Scientist: The target is a chorismate binding enzyme from Prevotella, possibly just one domain of it: MCRFIETIRVERGVVSNAAYHLRRMNATRKHFWGDARELRMEDFATAIDPRMDCAKLRFEYDGTDIYNLSCTPYSRRTVRSLRLVTDNGIDYSYKSADRSALDRLKAMRDGSDEVIIVRNGLLTDTSYTNIALFDGCEWLTPKSPLLAGTQRASLIDRQRLREVDIRSDDLWSFDYIALFNAMMNLGEMILPVRTSVKRK

The starting nanobody, numbered sequentially along the chain, is: EVQLVESGGGLVQPGGSLRLSCAASGRTSGINSMGWFRQAPGQEREFVALINLKTGSLDYSDSAKGRFTISRDNAKNTVYLQMNSLKPEDTGVYFCAALGSDPDDDDYWGQGTQVTVSS

Predicted starting complex, target first:
Amino acid sequence: MCRFIETIRVERGVVSNAAYHLRRMNATRKHFWGDARELRMEDFATAIDPRMDCAKLRFEYDGTDIYNLSCTPYSRRTVRSLRLVTDNGIDYSYKSADRSALDRLKAMRDGSDEVIIVRNGLLTDTSYTNIALFDGCEWLTPKSPLLAGTQRASLIDRQRLREVDIRSDDLWSFDYIALFNAMMNLGEMILPVRTSVKRK
Amino acid sequence: EVQLVESGGGLVQPGGSLRLSCAASGRTSGINSMGWFRQAPGQEREFVALINLKTGSLDYSDSAKGRFTISRDNAKNTVYLQMNSLKPEDTGVYFCAALGSDPDDDDYWGQGTQVTVSS
Repeated sequence: MCRFIETIRVERGVVSNAAYHLRRMNATRKHFWGDARELRMEDFATAIDPRMDCAKLRFEYDGTDIYNLSCTPYSRRTVRSLRLVTDNGIDYSYKSADRSALDRLKAMRDGSDEVIIVRNGLLTDTSYTNIALFDGCEWLTPKSPLLAGTQRASLIDRQRLREVDIRSDDLWSFDYIALFNAMMNLGEMILPVRTSVKRK
Repeated sequence: EVQLVESGGGLVQPGGSLRLSCAASGRTSGINSMGWFRQAPGQEREFVALINLKTGSLDYSDSAKGRFTISRDNAKNTVYLQMNSLKPEDTGVYFCAALGSDPDDDDYWGQGTQVTVSS
């Protein structure tokens, strides 16, 4: 495991959730390379093009440097259908540039547009988003996601999500599922569970 | 934009070997991983093996470990699956897949090649 990714939403030069991104990348660097200097906004801000309405700022990093820095127009993928897949051994607790485990699970979507990953009977993430389930009153998010997303952290701090264990068997009692990540805010991609998630 | 062509399937006796090939063409610069999936009649598609084209990292399903080997030839944009000690349970259509590193990109699939293991 050599490199990690940050993907950051930038709208007309304004960086979304900057503090959450800096905290996560510096915590990762401290964990793997204890003496690495803290990265700052200045280390990657030069790639930002303020003329873009919505841009994806993306780079890889290790304990030494930033690599493959880019800022490109963002267009959201369409997801209309989901399928449950199980991987009890998956570990993606740091946002590794090696996405092979997630890529493999996504490839098992078998005609659906995306997967919901189940670990030890509990819902976690899709291949590229955190999730939240609407129970008729509030949004609930898996207590133990695969990846602690930056927008997820922001939403929890703002009390927009409540963390609970959600069993895969209980999924069908929820009205809606929301998919969200650093590039897609809560509410931008919402699907009705009963018609969008393939049973079995 | 990316085309995948599998070859090397066929009929083989239990205990035999086959080598599958998958040639990639088109705009291959966005591909991060390539690998193999299989589907038996009446079953869901299942993972077999994957190679990360940037790191060389290999991943195998439990059923493939110790019997199958995935490898690549970067000069030819080709990925291989060497299948040894084949069992009737390995029968199915083997699909090559090319997976992007960015989840916003599409995956690409070949048409599949039939592998039949029977006496």

Colleague: All structures and binding changes here are computed, and none is confirmed by measurement.

Scientist: The first round is N52Y+D105N. In the binder, Asn52 of CDR2 hydrogen-bonds to target Asp98 and Ser100, and Asp105 of CDR3 makes a backbone hydrogen bond to target Lys106. Could the pair cost some grip?

Colleague: No, the predicted grip stays about the same, so the parent sequence stands. Tyr52 rests against target Ser100, while Asn105 only grazes target Arg77. New contacts elsewhere may offset the lost hydrogen bonds.

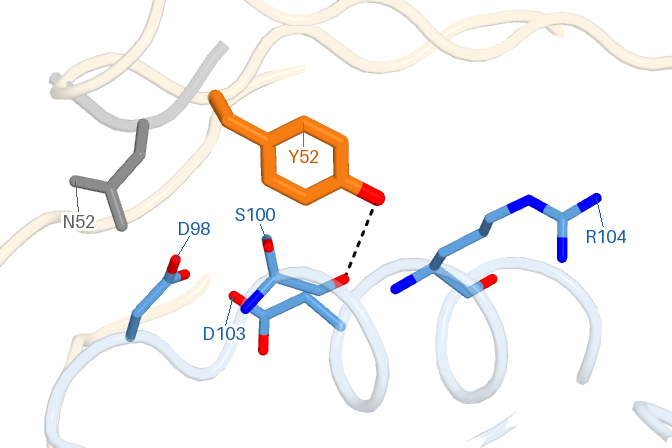
N52Y near target Asp98 and Ser100, with the old side chain gray, the new one orange and target residues blue. In every panel, a dashed line is a polar contact in that particular model; some don't hold up in repeat predictions, and the text doesn't count them.

Scientist: CDR3's Pro103 makes backbone hydrogen bonds to target Arg77 and Lys106 and lies against Arg99 and Tyr128. What does P103A do to affinity?

Colleague: Nothing meaningful in the prediction, and it is not kept. Alanine retains the Lys106 and Tyr128 contacts, which suggests the proline ring is dispensable.

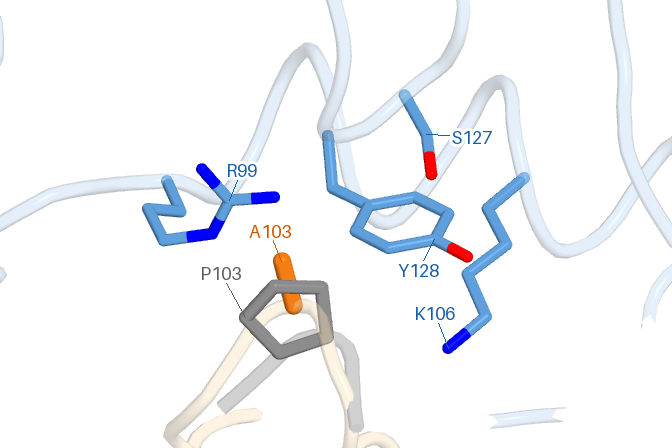
P103A with target Arg99, Lys106 and Tyr128.

Scientist: CDR1's Asn32 brushes target Asp103, and CDR3's Ser101 brushes target Arg58 and Arg99. Does N32Y+S101W weaken the interaction?

Colleague: Yes, the predicted interaction is far weaker, with no reliable binding pose. Two large aromatics may crowd the interface, but neither can be blamed individually.

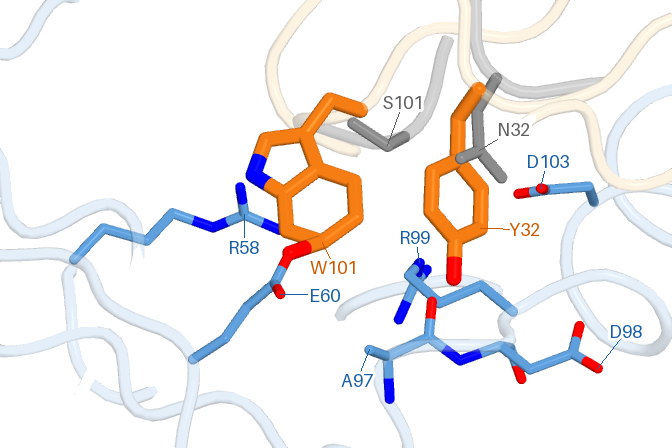
N32Y+S101W with target Arg58, Arg99 and Asp103.

Scientist: CDR3's Asp107 forms a salt bridge with target Arg109. Briefly: D107N and binding?

Colleague: No real predicted effect, so the parent sequence stays. The neutral amide loses the bridge and just skims target Lys106. Binder Ser101 gains a backbone hydrogen bond to target Arg99, which may compensate.

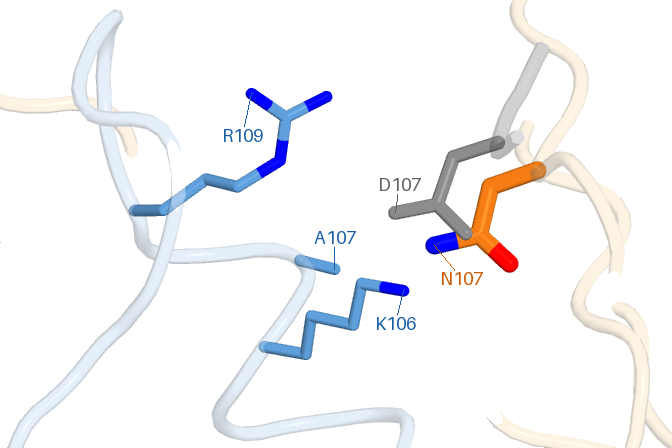
D107N with target Lys106 and Arg109.

Scientist: CDR3's Leu99 sits against target Asp103 and Ala107, and binder Asn32 lightly touches that aspartate. If the parent sequence acquires N32S+L99P, which way would binding move?

Colleague: Downward, most likely. Binder Ser32 and Ser33 both hydrogen-bond to target Asp103, but Pro99 does not reach Ala107. Lost hydrophobic contact or a constrained loop could be responsible, though the substitutions are not separated.

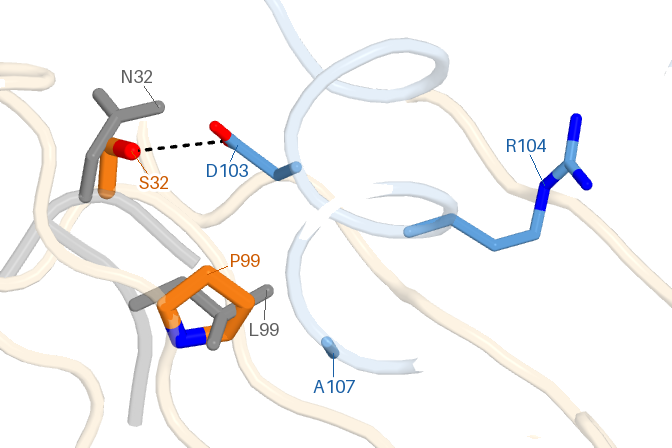
N32S+L99P with target Asp103, Arg104 and Ala107.

Scientist: CDR2's Leu50 rests on target Ser100. Could L50M cost the binder some grip?

Colleague: No, the modelled grip stays as before, and leucine remains. Methionine leans on target Arg104 instead, so a flexible hydrophobic chain of similar size seems to fit.

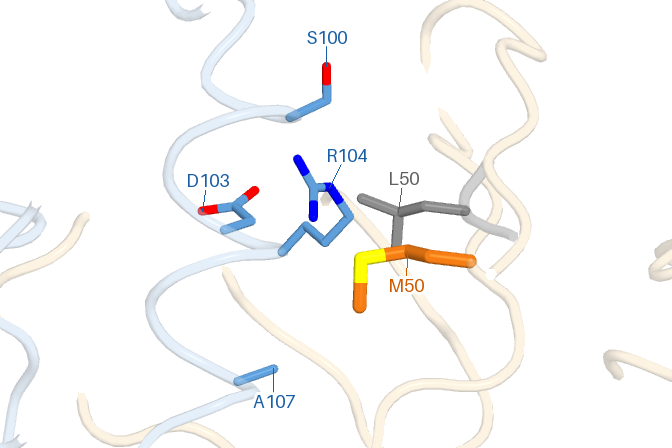
L50M with target Ser100 and Arg104.

Scientist: CDR3's Asp104 forms a salt bridge with target Lys56. What does D104Y do to affinity?

Colleague: It raises predicted affinity, and this becomes the parent sequence. Tyr104 hydrogen-bonds to target Tyr74 and nestles against it and Arg77, while binder Asp102 also loses its bridge to Lys56. The gain could come from the new contacts or from removing aspartate from an acidic loop.

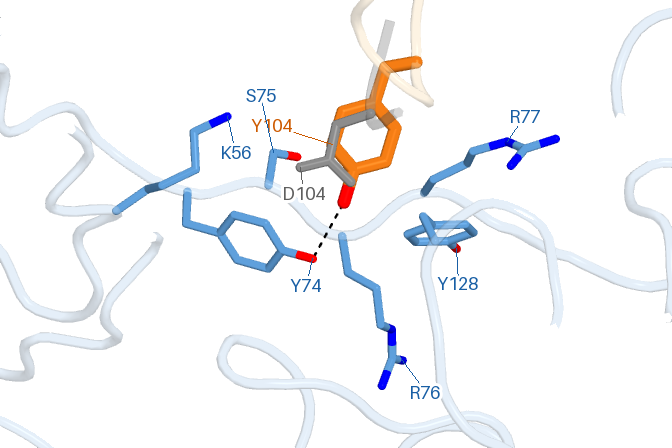
D104Y with target Lys56, Tyr74 and Arg77.

Scientist: Binder Pro103 now has its backbone bond to target Lys106 and its contact with Tyr128. Does P103D weaken the interaction?

Colleague: Yes, it is predicted to. The aspartate makes only glancing contacts, even with the positively charged target Arg77 and Lys106. Since alanine is tolerated, the trouble is probably a charge beside Tyr128 rather than the missing ring.

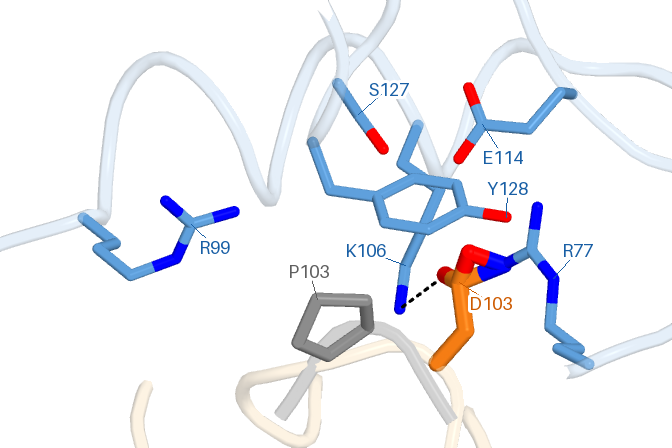
P103D with target Arg77, Lys106 and Tyr128.

Scientist: Binder Ser101 lightly touches target Arg99 and Asp103. Briefly: S101R and binding?

Colleague: It impairs predicted binding. Arginine only skims target Arg58, Glu60 and Arg99, and the binder shifts, pulling framework Phe37 and Phe47 off target Arg104. The long, charged chain may not fit in the original pose.

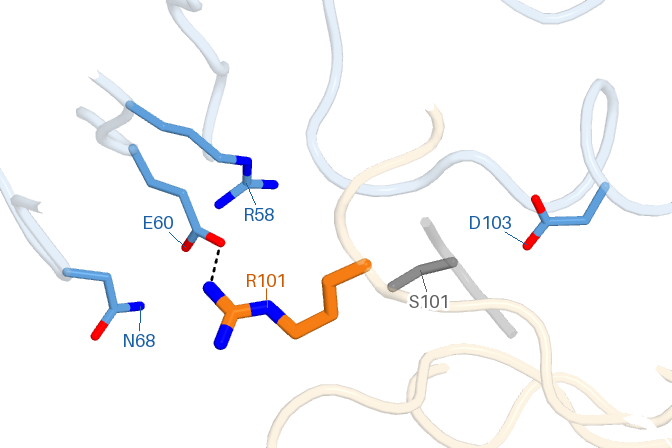
S101R with target Arg58, Glu60 and Asp103.

Scientist: CDR2's Ser57 grazes target Asp98, and CDR3's Gly100 grazes target Asp103. With S57H+G100D, which way would binding move?

Colleague: Downward, according to the prediction. Neither new residue finds a lasting contact, and the pose shifts, separating binder Leu50 from target Ser100 and binder Asn52 from target Asp98. Repulsion from target Asp103 is plausible, but the histidine could also contribute.

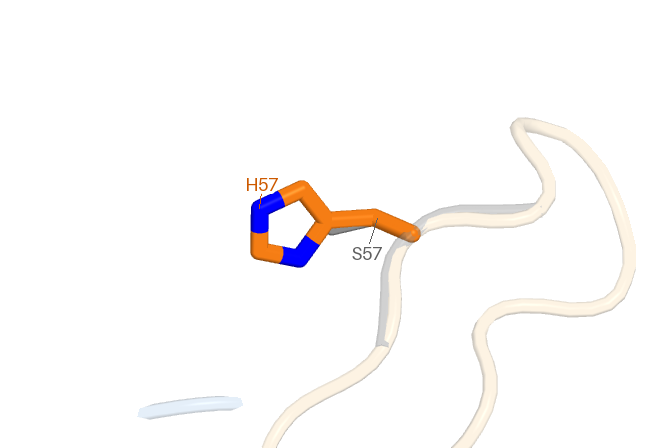
S57H, with the old binder laid onto the new pose and no target residue close enough to draw.

Scientist: Binder Pro103 contacts target Lys106 and Tyr128, and binder Asp107 pairs with target Arg109. Could P103D+D107T cost some grip?

Colleague: Yes, the predicted grip loosens greatly, and no dependable pose emerges. This is worse than P103D alone, so perhaps the Arg109 bridge matters more once the loop is disturbed, or threonine itself fits poorly.

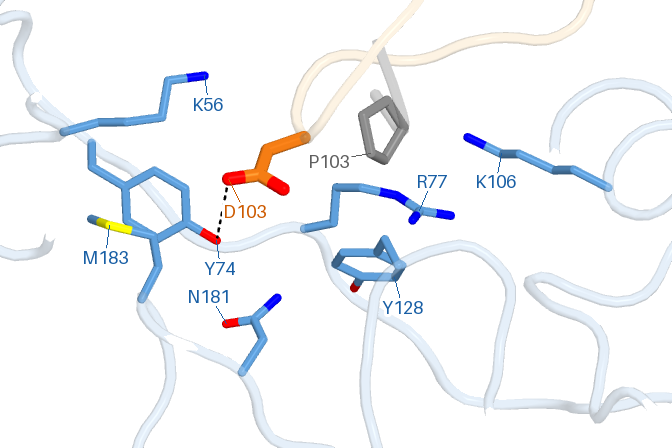
P103D with target Arg77, Lys106 and Tyr128.

Scientist: Back to binder Leu50, against target Ser100. What does L50Y do to affinity?

Colleague: It lowers predicted affinity sharply. Tyrosine presses on target Asp103, Arg104 and Ala107, but the binder moves. Its Phe37 leaves target Arg104 and Met108, and its Glu44 loses a salt bridge to target Arg83. Unlike methionine, the rigid ring seems to pry the framework away.

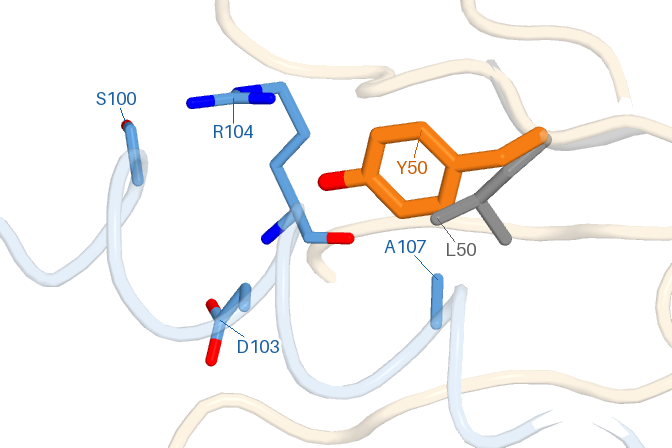
L50Y, with the old binder laid onto the new pose, near target Ser100, Asp103, Arg104 and Ala107.

Scientist: Binder Tyr104 hydrogen-bonds to target Tyr74 and lies against it and Arg77. Does Y104G weaken the interaction?

Colleague: No, the predicted interaction tightens, giving a new parent sequence. Glycine hardly touches target Arg77 and Lys106, so contacts don't explain the gain. Both replacements improve on aspartate, suggesting that shedding it helps, and glycine may also let the loop bend more comfortably.

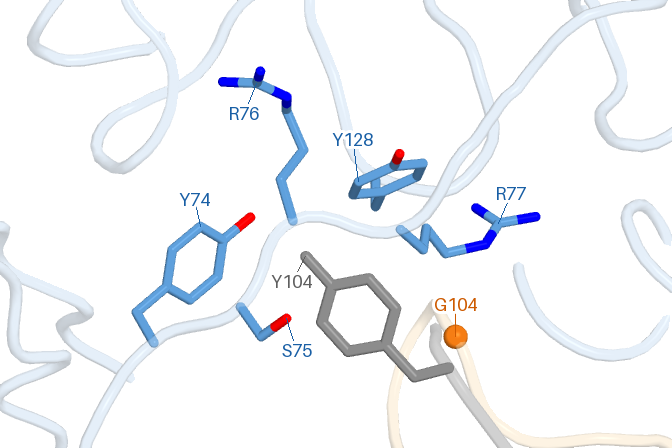
Y104G with target Tyr74 and Arg77.

Scientist: Binder Ser101 still just brushes target Arg99 and Asp103. Briefly: S101N and binding?

Colleague: It badly impairs predicted binding, leaving no trustworthy pose. Even this modest enlargement is costly, so the position probably has little room or depends on serine's particular geometry.

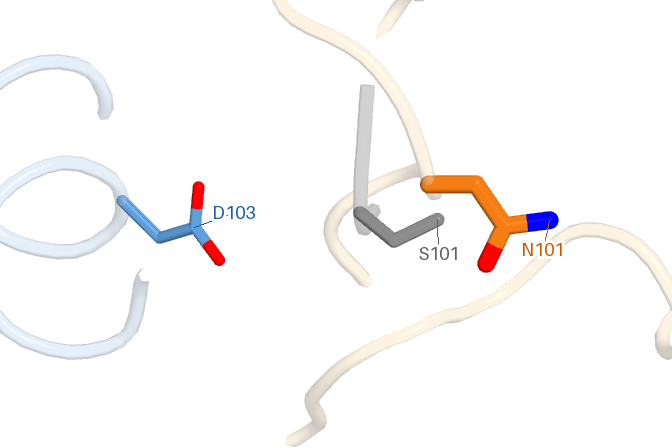
S101N with target Asp103.

Scientist: Binder Asp107 still bridges to target Arg109. If this parent sequence acquires D107N, which way would binding move?

Colleague: Probably nowhere, and aspartate stays. Asparagine only skims target Lys106 and Ala107, and binder Asp105 loses its backbone bond to Lys106. Again, the bridge looks dispensable when it is the only thing edited.

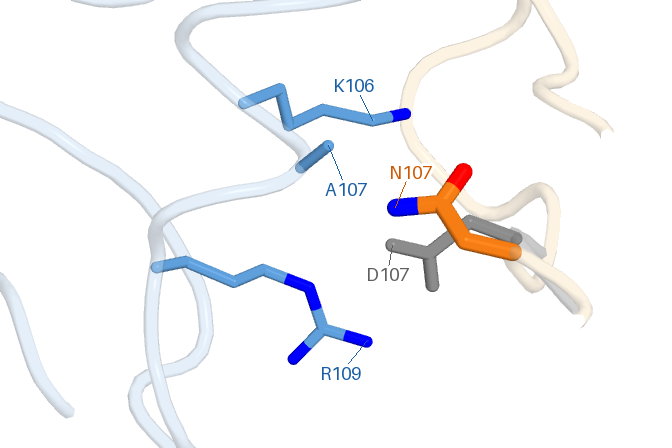
D107N with target Lys106, Ala107 and Arg109.

Scientist: Binder Asn32 grazes target Ser100 and Asp103, while binder Asn52 hydrogen-bonds to target Asp98 and Ser100. Could N32M+N52H cost some grip?

Colleague: No, the predicted grip tightens, and both substitutions enter the parent sequence. Met32 has no persistent target contact, and His52 trades the hydrogen bonds for packing against target Asp98. The contacts don't clearly explain the gain, and neither substitution can be credited alone.

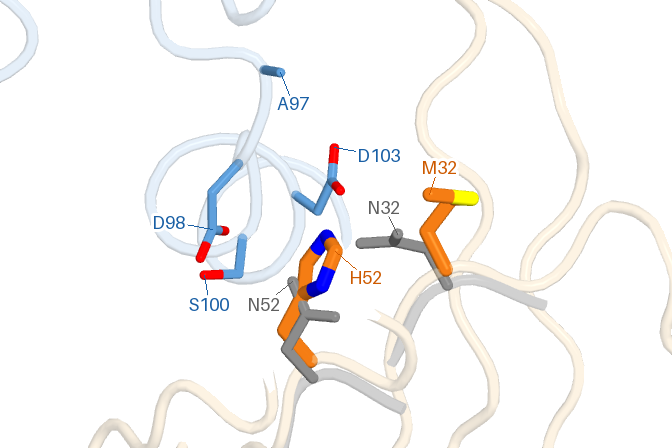
N32M+N52H with target Asp98, Ser100 and Asp103.

Scientist: Binder Ser57 brushes target Asp98. Binder Ser101 now hydrogen-bonds to target Asp103 and, through the backbone, to Arg99. What does S57N+S101R do to affinity?

Colleague: Predicted affinity falls steeply, with no credible pose. Arginine cannot reproduce serine's short-reach hydrogen bond and is unfavorable alone on an earlier parent sequence, so it is the likelier cause, though S57N may add to it.

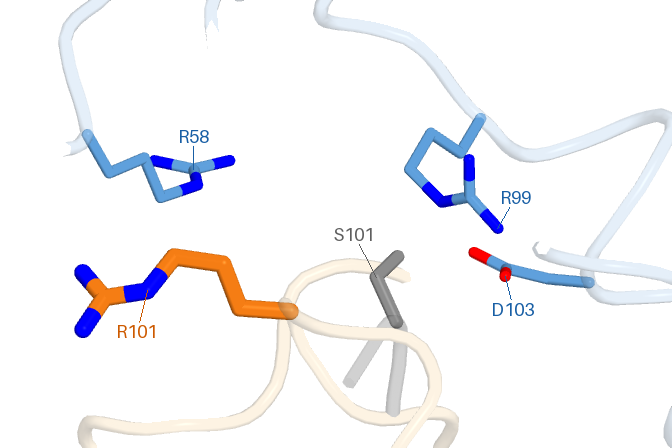
S101R with target Arg58, Arg99 and Asp103.

Scientist: Which design comes out best overall?

Colleague: The one carrying N32M+N52H+D104G, which has a confidently modelled interface and is predicted to bind far better than the start: EVQLVESGGGLVQPGGSLRLSCAASGRTSGIMSMGWFRQAPGQEREFVALIHLKTGSLDYSDSAKGRFTISRDNAKNTVYLQMNSLKPEDTGVYFCAALGSDPGDDDYWGQGTQVTVSS

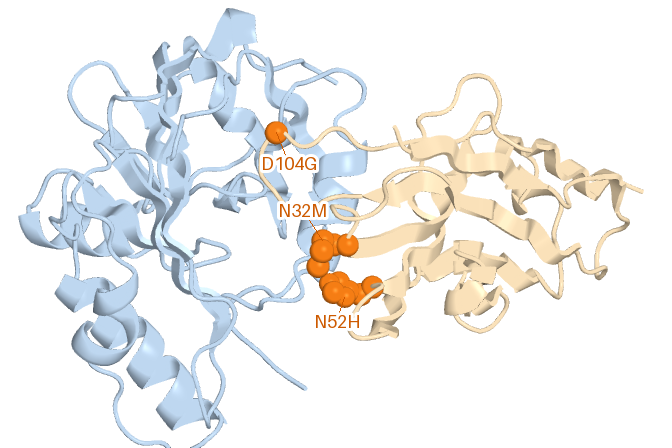
The final complex, with the target pale blue, the binder pale orange and side chains that differ from the start as orange spheres.

Scientist: So what does this target want from a binder?

Colleague: The predictions favor hydrophobic cover for the target helix from Ser100 to Met108, supplied by the binder's framework Phe37, Phe47 and Trp109, along with Leu50 and Leu99. Acidic binder residues meet target arginines: Glu44 with Arg83, Asp59 with Arg104 and Asp107 with Arg109. Of those, only position 107 is varied, and it tolerates asparagine.

In CDR3, they favor serine at 101 for hydrogen bonding to target Arg99 and Asp103, a compact nonpolar residue at 103 against target Tyr128, and glycine at 104. Binder position 50 suits leucine or methionine, and Met32 with His52 is favored as a pair.

They disfavor larger side chains at binder position 101, tyrosine at 50 and aspartate at 103 or 104, despite the positive target residues nearby. Pro99 and Asp100 are suspect too, although each appears only alongside another substitution.